Designing a minibinder against a LAGLIDADG homing endonuclease

An arginine on a strand of the target lies against both a strand and a helix of the binder, offering a long stalk for packing and a charged tip for salt bridges. The target is a bacterial protein containing a LAGLIDADG homing endonuclease domain, and the binder has 63 residues. All structures and binding effects here are computed, not measured.

Target sequence: MGHYLAGFTDGEGSFNVSFRKRGDYAMPWKVSLCFNVSQRERIVLTLFEQHLKCGTMRSRADGVWYYEVNNFTAIIENVIPFFDRFGFLSVKKQRDFAKFKQIARLIQEGRHLSREGIEEILEIRRDMNDGGAMRRKYSDDSILESFEVRESSETARQAPDVLNLADDTVRSA

Starting binder: MSLKDYFKYPFIHGGKEFVVYVDKDLNVVIVAKEGEITLTEDELEDIVYNARNDAKKDLKKEQ

Computed backbone of the complex, before any changes:
Amino acid sequence: MGHYLAGFTDGEGSFNVSFRKRGDYAMPWKVSLCFNVSQRERIVLTLFEQHLKCGTMRSRADGVWYYEVNNFTAIIENVIPFFDRFGFLSVKKQRDFAKFKQIARLIQEGRHLSREGIEEILEIRRDMNDGGAMRRKYSDDSILESFEVRESSETARQAPDVLNLADDTVRSA
Amino acid sequence: MSLKDYFKYPFIHGGKEFVVYVDKDLNVVIVAKEGEITLTEDELEDIVYNARNDAKKDLKKEQ
């Protein structure tokens, strides 16, 4: 089953790194990692949930289901070990997964809490998912510029996999 | 306002089914299919984030 899910992820899976604004923190950005798979039918997505032992499924209005793992602990403890064990055949997916792991390690080390660490994360992300830059809501330059001045603008992109809540709506209790 | 006027996003988490409703102002209502659902703070944040982003995309399509 593990090799089947890895093969399915090779075709239909995505490892994403996105940024969410945090308007009331010294570090204005939260780095968010996500693993997702989309399908019109839930059957294979249920297998991901059963074997990764984490994640959430949601349906969109167009009838497409998404299996998603956004929780950082689950990414570290469940997603990464699973795909370390059941590797990808696609060179592109191997590369994207390696970069995803590299960023996860930087976050574990607290590198996401400094400008220099954010620059490093952005450098690694730049080549992930071929053309992913066109689907991302915030450009690398706009993220880095926010450390020099107050956040004054957002660069929105029409990318289904790069998601952003308004910074006014994302407050942890 | 009735929930049928909201954007509707079915979710399954930990074997529990629920629906996240989002209005055009991005206000959120979560309704479990049955019983109660328990979510950590991070889980709730991610579920709301995803539902709101889907709603933003669907709102643009209506415009």
């Amino acid at each position: 089953m593990g090799h089947y899910l890895a093969g399915f992820t090779d075709g239909e899976g995505s490892f994403n790194v996105s940024f969410r604004k945090r308007g009331d923190y010294a570090m204005p950005w939260k780095v968010s990692l996500c693993f997702n798979v989309s399908q019109r039918e839930r059957i294979v997505l249920t297998l991901f949930e059963q074997h990764l032992k984490c994640g959430t499924m949601r349906s969109r209005a167009d009838g497409v289901w998404y299996y998603e793992v956004n929780n950082f602990t689950a990414i570290i403890e469940n997603v990464i070990p699973f795909f370390d064990r059941f590797g990808f055949l696609s060179v592109k997916k191997q590369r994207d997964f390696a970069k995803f792991k590299q960023i996860a390690r930087l976050i574990q080390e607290g590198r996401h809490l400094s400008r220099e660490g954010i620059e490093e994360i952005l450098e690694i992300r730049r080549d992930m998912n071929d053309g992913g830059a066109m689907r991302r809501k915030y450009s690398d330059d706009s993220i880095l510029e926010s450390f020099e001045v107050r956040e004054s603008s957002e660069t929105a992109r029409q990318a289904p996999d790069v998601l952003n809540l308004a910074d006014d709506t994302v407050r942890s209790a | 306002m009735s929930l049928k006027d909201y954007f509707k996003y079915p979710f399954i988490h930990g074997g529990k089914e629920f629906v996240v409703y989002v209005d055009k102002d991005l206000n959120v209502v979560i309704v479990a299919k049955e019983g109660e659902i328990t979510l950590t703070e991070d889980e709730l944040e991610d579920i709301v984030y995803n539902a709101r982003n889907d709603a933003k995309k669907d709102l643009k399509k209506e415009q």

That arginine is target R58, touched by binder F11, N50 and D54. Nearby, binder P10 and I12 form backbone hydrogen bonds with target S59 and M57. Each step makes one or more swaps in the template, the best binder so far, and is judged against it.

Step 1. What does N50V do to a helix asparagine that rests on target R58 and hydrogen-bonds to target E68?

Prediction: The modelled interface improves, and V50 enters the template. Valine keeps the packing but loses the hydrogen bond, and the binder shifts. A compact nonpolar group may suit the arginine's stalk.

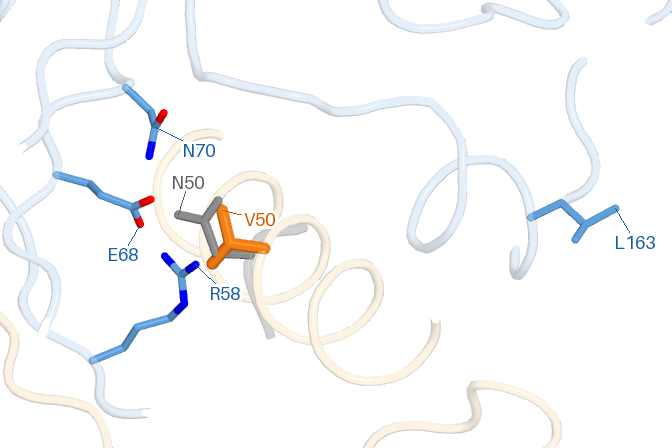
N50V, with the old side chain gray, the new one orange, and target R58, E68, N70 and L163 blue. These views use one predicted model apiece and draw its polar contacts as dashes; the description keeps to bonds found in a majority of the models.

Step 2. In the binder helix, D42 grazes target N71, D46 lies against target N70, and N53 skims target K137 and V170. What follows from D42E/D46N/N53E?

Prediction: The effect is positive, and all three swaps are kept. Binder E42 packs against target N71 and hydrogen-bonds to it and to the target F72 backbone. Binder N46 hydrogen-bonds to target R20 and N70, including the latter's backbone, while binder E53 forms a salt bridge with target K137. Any of these could contribute.

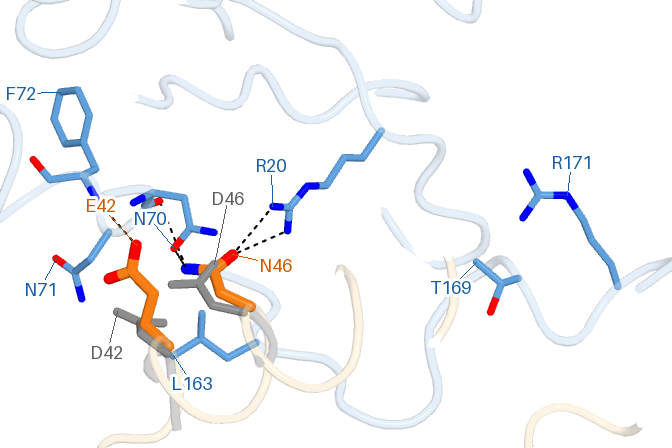
D46N and D42E near target R20, N70, N71 and F72.

Step 3. How does E42N fare, replacing the glutamate bonded to target N71 and F72?

Prediction: The modelled interface deteriorates. Asparagine only brushes target N71, and binder N46 loses its bond to the target N70 backbone. The shorter, neutral side chain probably cannot sustain this network.

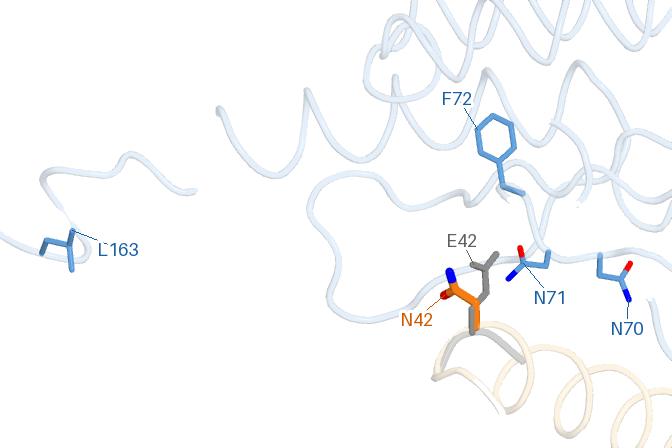
E42N beside target N70, N71 and F72.

Step 4. What about E42Q, at the same contact with target N71 and F72?

Prediction: The swap is predicted to be strongly deleterious. Glutamine matches glutamate in length yet loses both hydrogen bonds, suggesting that the charged carboxylate matters.

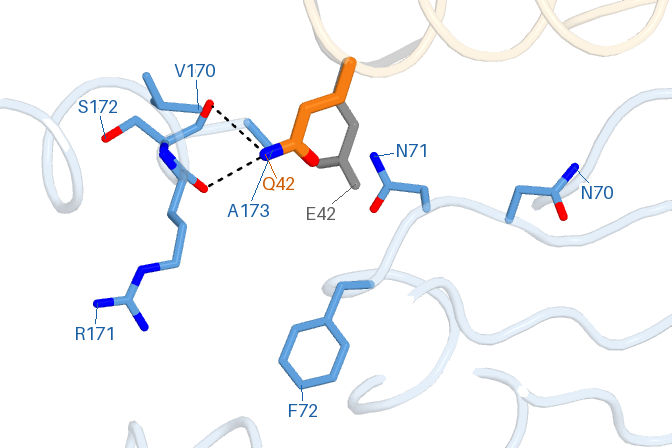
E42Q with target N70, N71 and F72.

Step 5. Binder E43, on the helix, makes only glancing contact with target N71. What happens with E43D?

Prediction: The modelled interface improves greatly, and D43 joins the template. Aspartate hydrogen-bonds to target N71, while binder E42 gives up its own bond to that residue. The shorter side chain may position its carboxylate better, with less flexibility to lose.

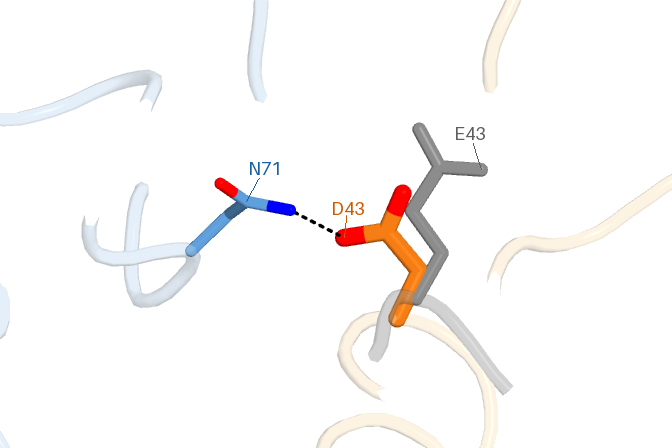
E43D next to target N71.

Step 6. Does F11Y matter, where the binder strand rests a ring on target T56 and R58?

Prediction: It is expected to be neutral, and F11 stays. Tyrosine covers the same residues, so its hydroxyl apparently adds little.

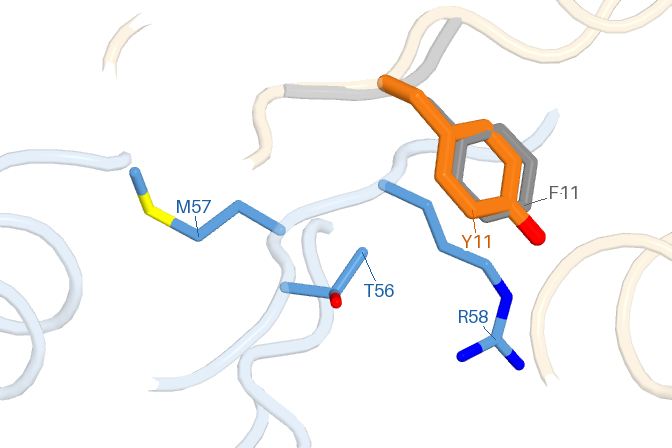
F11Y against target T56, M57 and R58.

Step 7. What if V50R replaces the valine lying against target R58?

Prediction: The computed effect is negative. The new arginine forms a salt bridge with target E68 but sits near target R20 and R58, where repulsion may outweigh that gain.

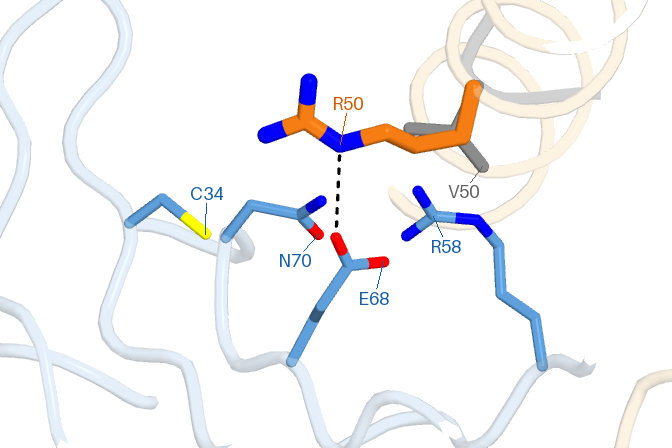
V50R among target C34, R58, E68 and N70.

Step 8. Binder T40, in a loop, just reaches target N71. What does T40E bring?

Prediction: The modelled interface is essentially unchanged, and T40 remains. Glutamate's contact is equally faint, so its charge seems to find no partner.

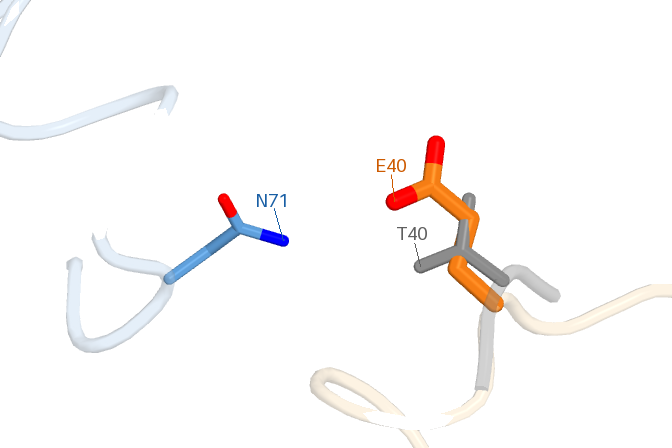
T40E near target N71.

Step 9. Binder F11 lies on target T56 and R58, binder V50 on that same arginine, and binder K57 near the like charge of target R60. How does F11Y/V50R/K57E fare?

Prediction: The combination is predicted to be neutral and is not adopted. Tyrosine packs as before, and binder R50 pairs with target E68 while still close to target R58. Target R60 gains a salt bridge from binder E57, packing from binder Y9 and a backbone hydrogen bond with binder D54. These gains may offset the arginine's cost, though K57E is not tested alone.

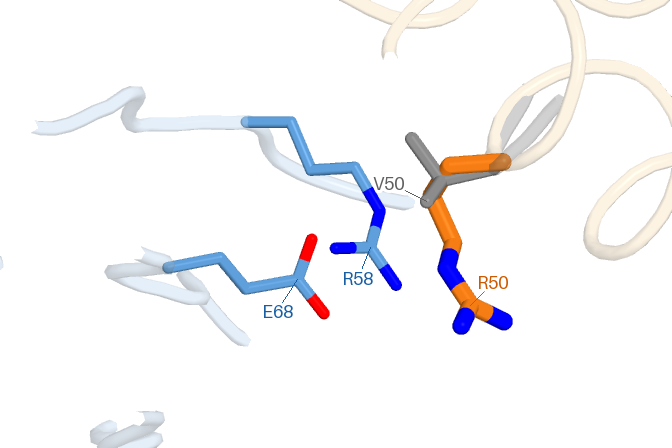
V50R by target R58 and E68, with the old binder laid onto the new pose.

Step 10. Binder E42 now leans on target N71 and bonds to the target F72 backbone. What does E42H do?

Prediction: The modelled interface deteriorates sharply. Histidine scarcely meets target N71, and both the target F72 backbone bond and that of binder N46 to the target N70 backbone disappear. A mostly neutral ring seems a poor substitute for the carboxylate.

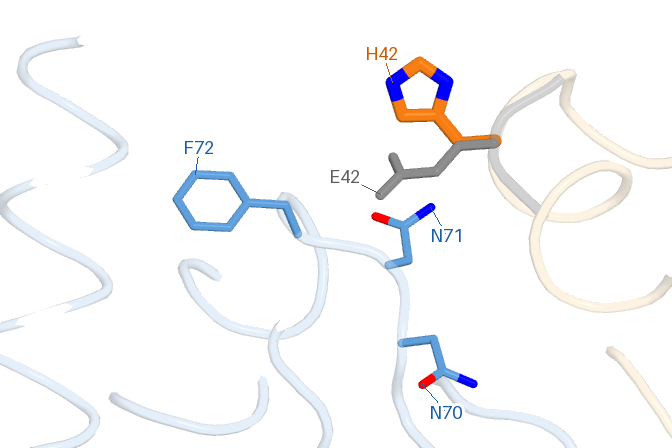
E42H alongside target N70, N71 and F72.

Step 11. What comes of S2D/V50R/D58E, changing a loop serine with no stable contact, the valine on target R58, and a helix aspartate paired with target R60?

Prediction: The set is predicted to be harmful. The binder shifts, and its D2 finds no partner. Binder R50 again meets both target E68 and R58, while binder E58 trades the salt bridge for a light touch on target A61. Either helix swap could be responsible.

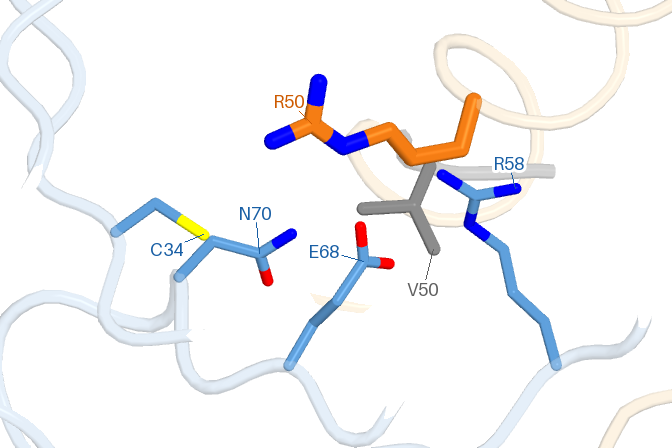
V50R with target C34, R58, E68 and N70.

Step 12. How does V50Y, an aromatic replacement for the valine on target R58, turn out?

Prediction: The modelled effect is negative, although tyrosine packs against both target R58 and N70. The contacts do not explain this; the ring may simply be too bulky.

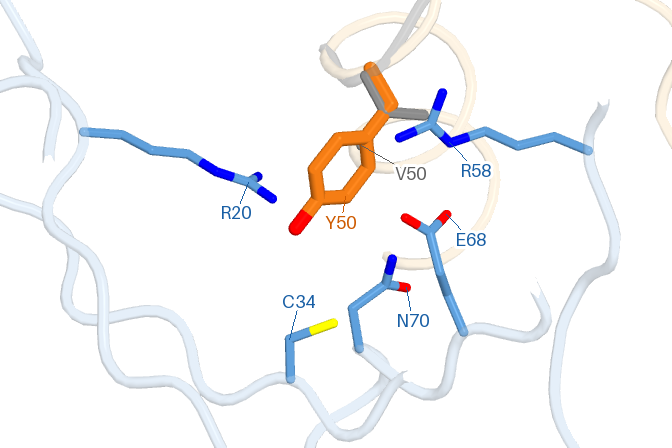
V50Y amid target R20, R58, E68 and N70.

Step 13. Binder D54, on the helix, forms salt bridges with target R58 and R60. What is the effect of D54Y?

Prediction: The swap is predicted to be very harmful. Tyrosine packs against and hydrogen-bonds to target R58, but both bridges vanish, the binder moves, and its D58 loses the bridge to target R60. New contacts elsewhere apparently cannot replace this charge pairing.

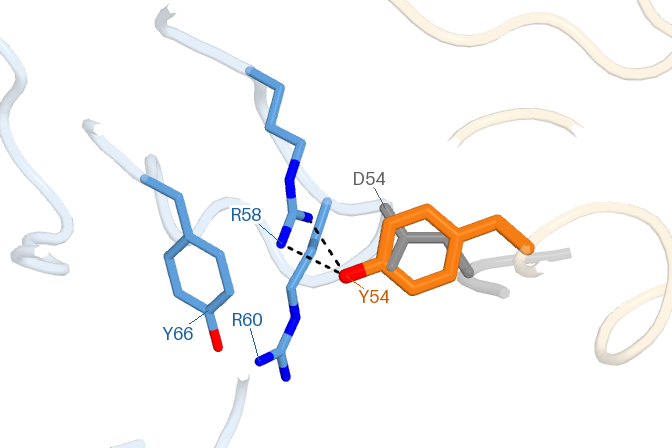
D54Y near target R58, R60 and Y66.

Step 14. What does K57M do to a helix position whose lysine sits near positively charged target R60?

Prediction: It is expected to be harmless, but is not kept. Methionine grazes target R60, and binder P10 settles against target S59. The repulsion removed was probably weak.

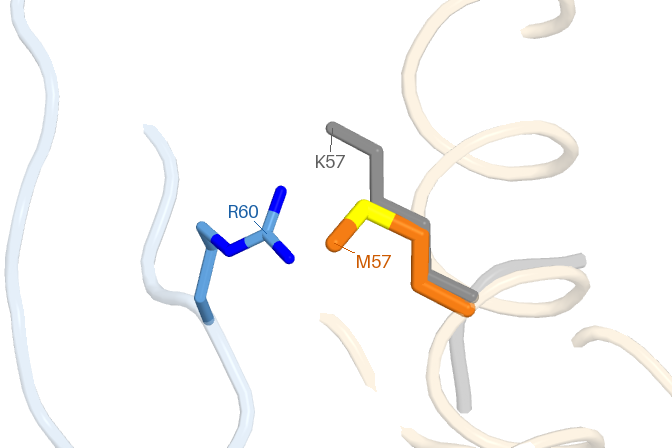
K57M beside target R60.

Step 15. Binder V50 touches target R58, binder D58 pairs with target R60, and binder L59 has no lasting contact. What about V50R/D58E/L59M?

Prediction: The modelled interface deteriorates. Binder R50 pairs with target E68 but faces target R20 and R58, binder E58 rests on target A61, and the methionine stays free. Target R60 loses its bridges to binder positions 54 and 58, plausibly adding to the cost of V50R.

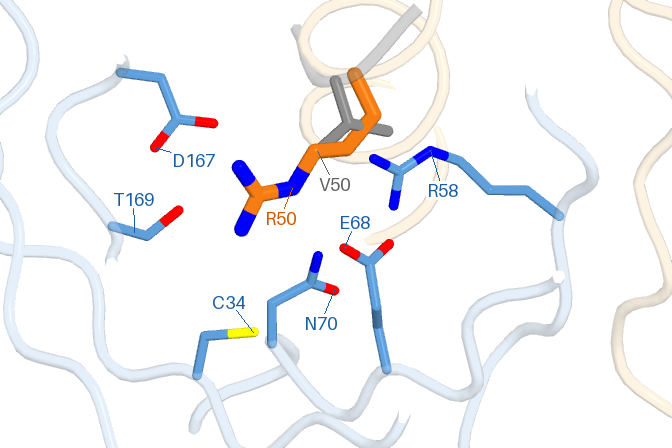
V50R near target R58, E68, N70 and D167.

Step 16. What happens when E42D shortens the acid that contacts target N71 and F72?

Prediction: The swap is predicted to be deleterious. Aspartate only skims target K30, N70, N71 and F72, without the backbone bond. Taken with the other swaps here, this suggests that both reach and charge count.

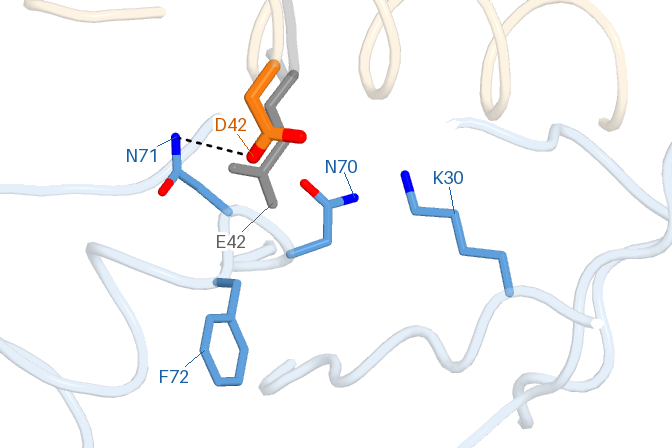
E42D among target K30, N70, N71 and F72.

Step 17. Binder Y6, in a loop, has no consistent contact with the target. Does Y6W change anything?

Prediction: The modelled interface holds level, and Y6 stays. Tryptophan also finds no partner, which likely explains the result.

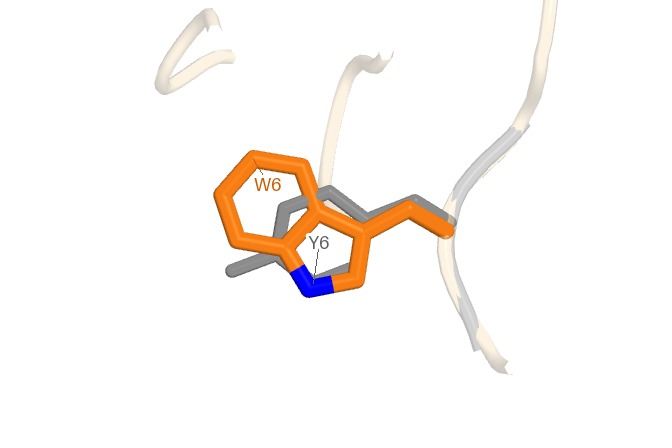
Y6W, with no target residue close enough to draw.

Step 18. How does E45W/V50Y/D58Q fare, where the old residues respectively pair with target K30, lie on target R58 and pair with target R60?

Prediction: The computed effect is strongly negative. Tryptophan makes no stable contact, tyrosine stays on target R58, and glutamine brushes target A61. Binder N46 also loses its bond to the target N70 backbone, though new hydrogen bonds appear elsewhere. The lost salt bridges probably compound the cost of V50Y, but their shares cannot be separated.

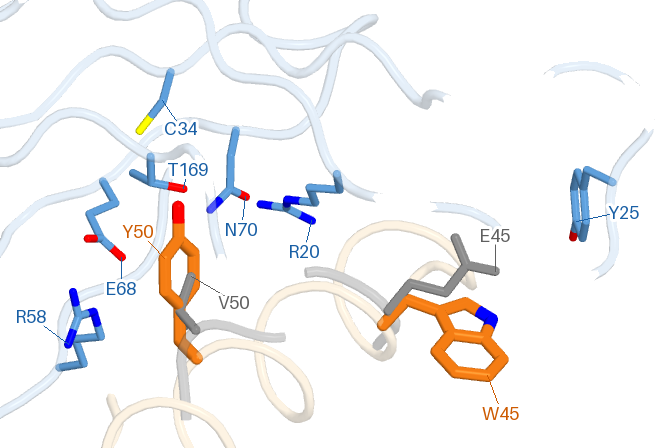
V50Y and E45W with target R20, Y25, R58, E68 and N70.

The best design is the template from step 5, carrying D42E/E43D/D46N/N50V/N53E. Its interface is modelled with confidence and is predicted to be far better than the starting one.

Final binder: MSLKDYFKYPFIHGGKEFVVYVDKDLNVVIVAKEGEITLTEEDLENIVYVAREDAKKDLKKEQ

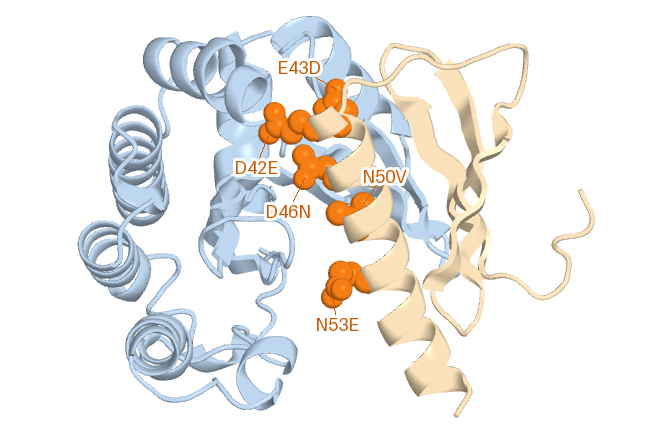
The whole final complex, target pale blue and binder pale orange, with side chains that differ from the start as orange spheres.

Against this target, the predictions favor a binder strand that pairs with the backbone of target M57 and S59. It carries an aromatic ring at position 11, with I12 packing and H13 hydrogen-bonding alongside, though those two are never varied. On the binder helix, they favor glutamate at 42 to reach the target F72 backbone, aspartate at 43 for target N71, and a compact valine at 50 against target R58. Aspartate at 54 pairs with target R58 and R60. Binder E45, N46 and D58 also make polar contacts that appear worth keeping, although their evidence comes only from combined swaps.

The predictions argue against shortening or neutralizing binder E42, placing a large or positive side chain at 50, and trading the salt bridges at 54 for aromatic packing. The single swaps tried at binder positions 6, 40 and 57 offer no predicted gain.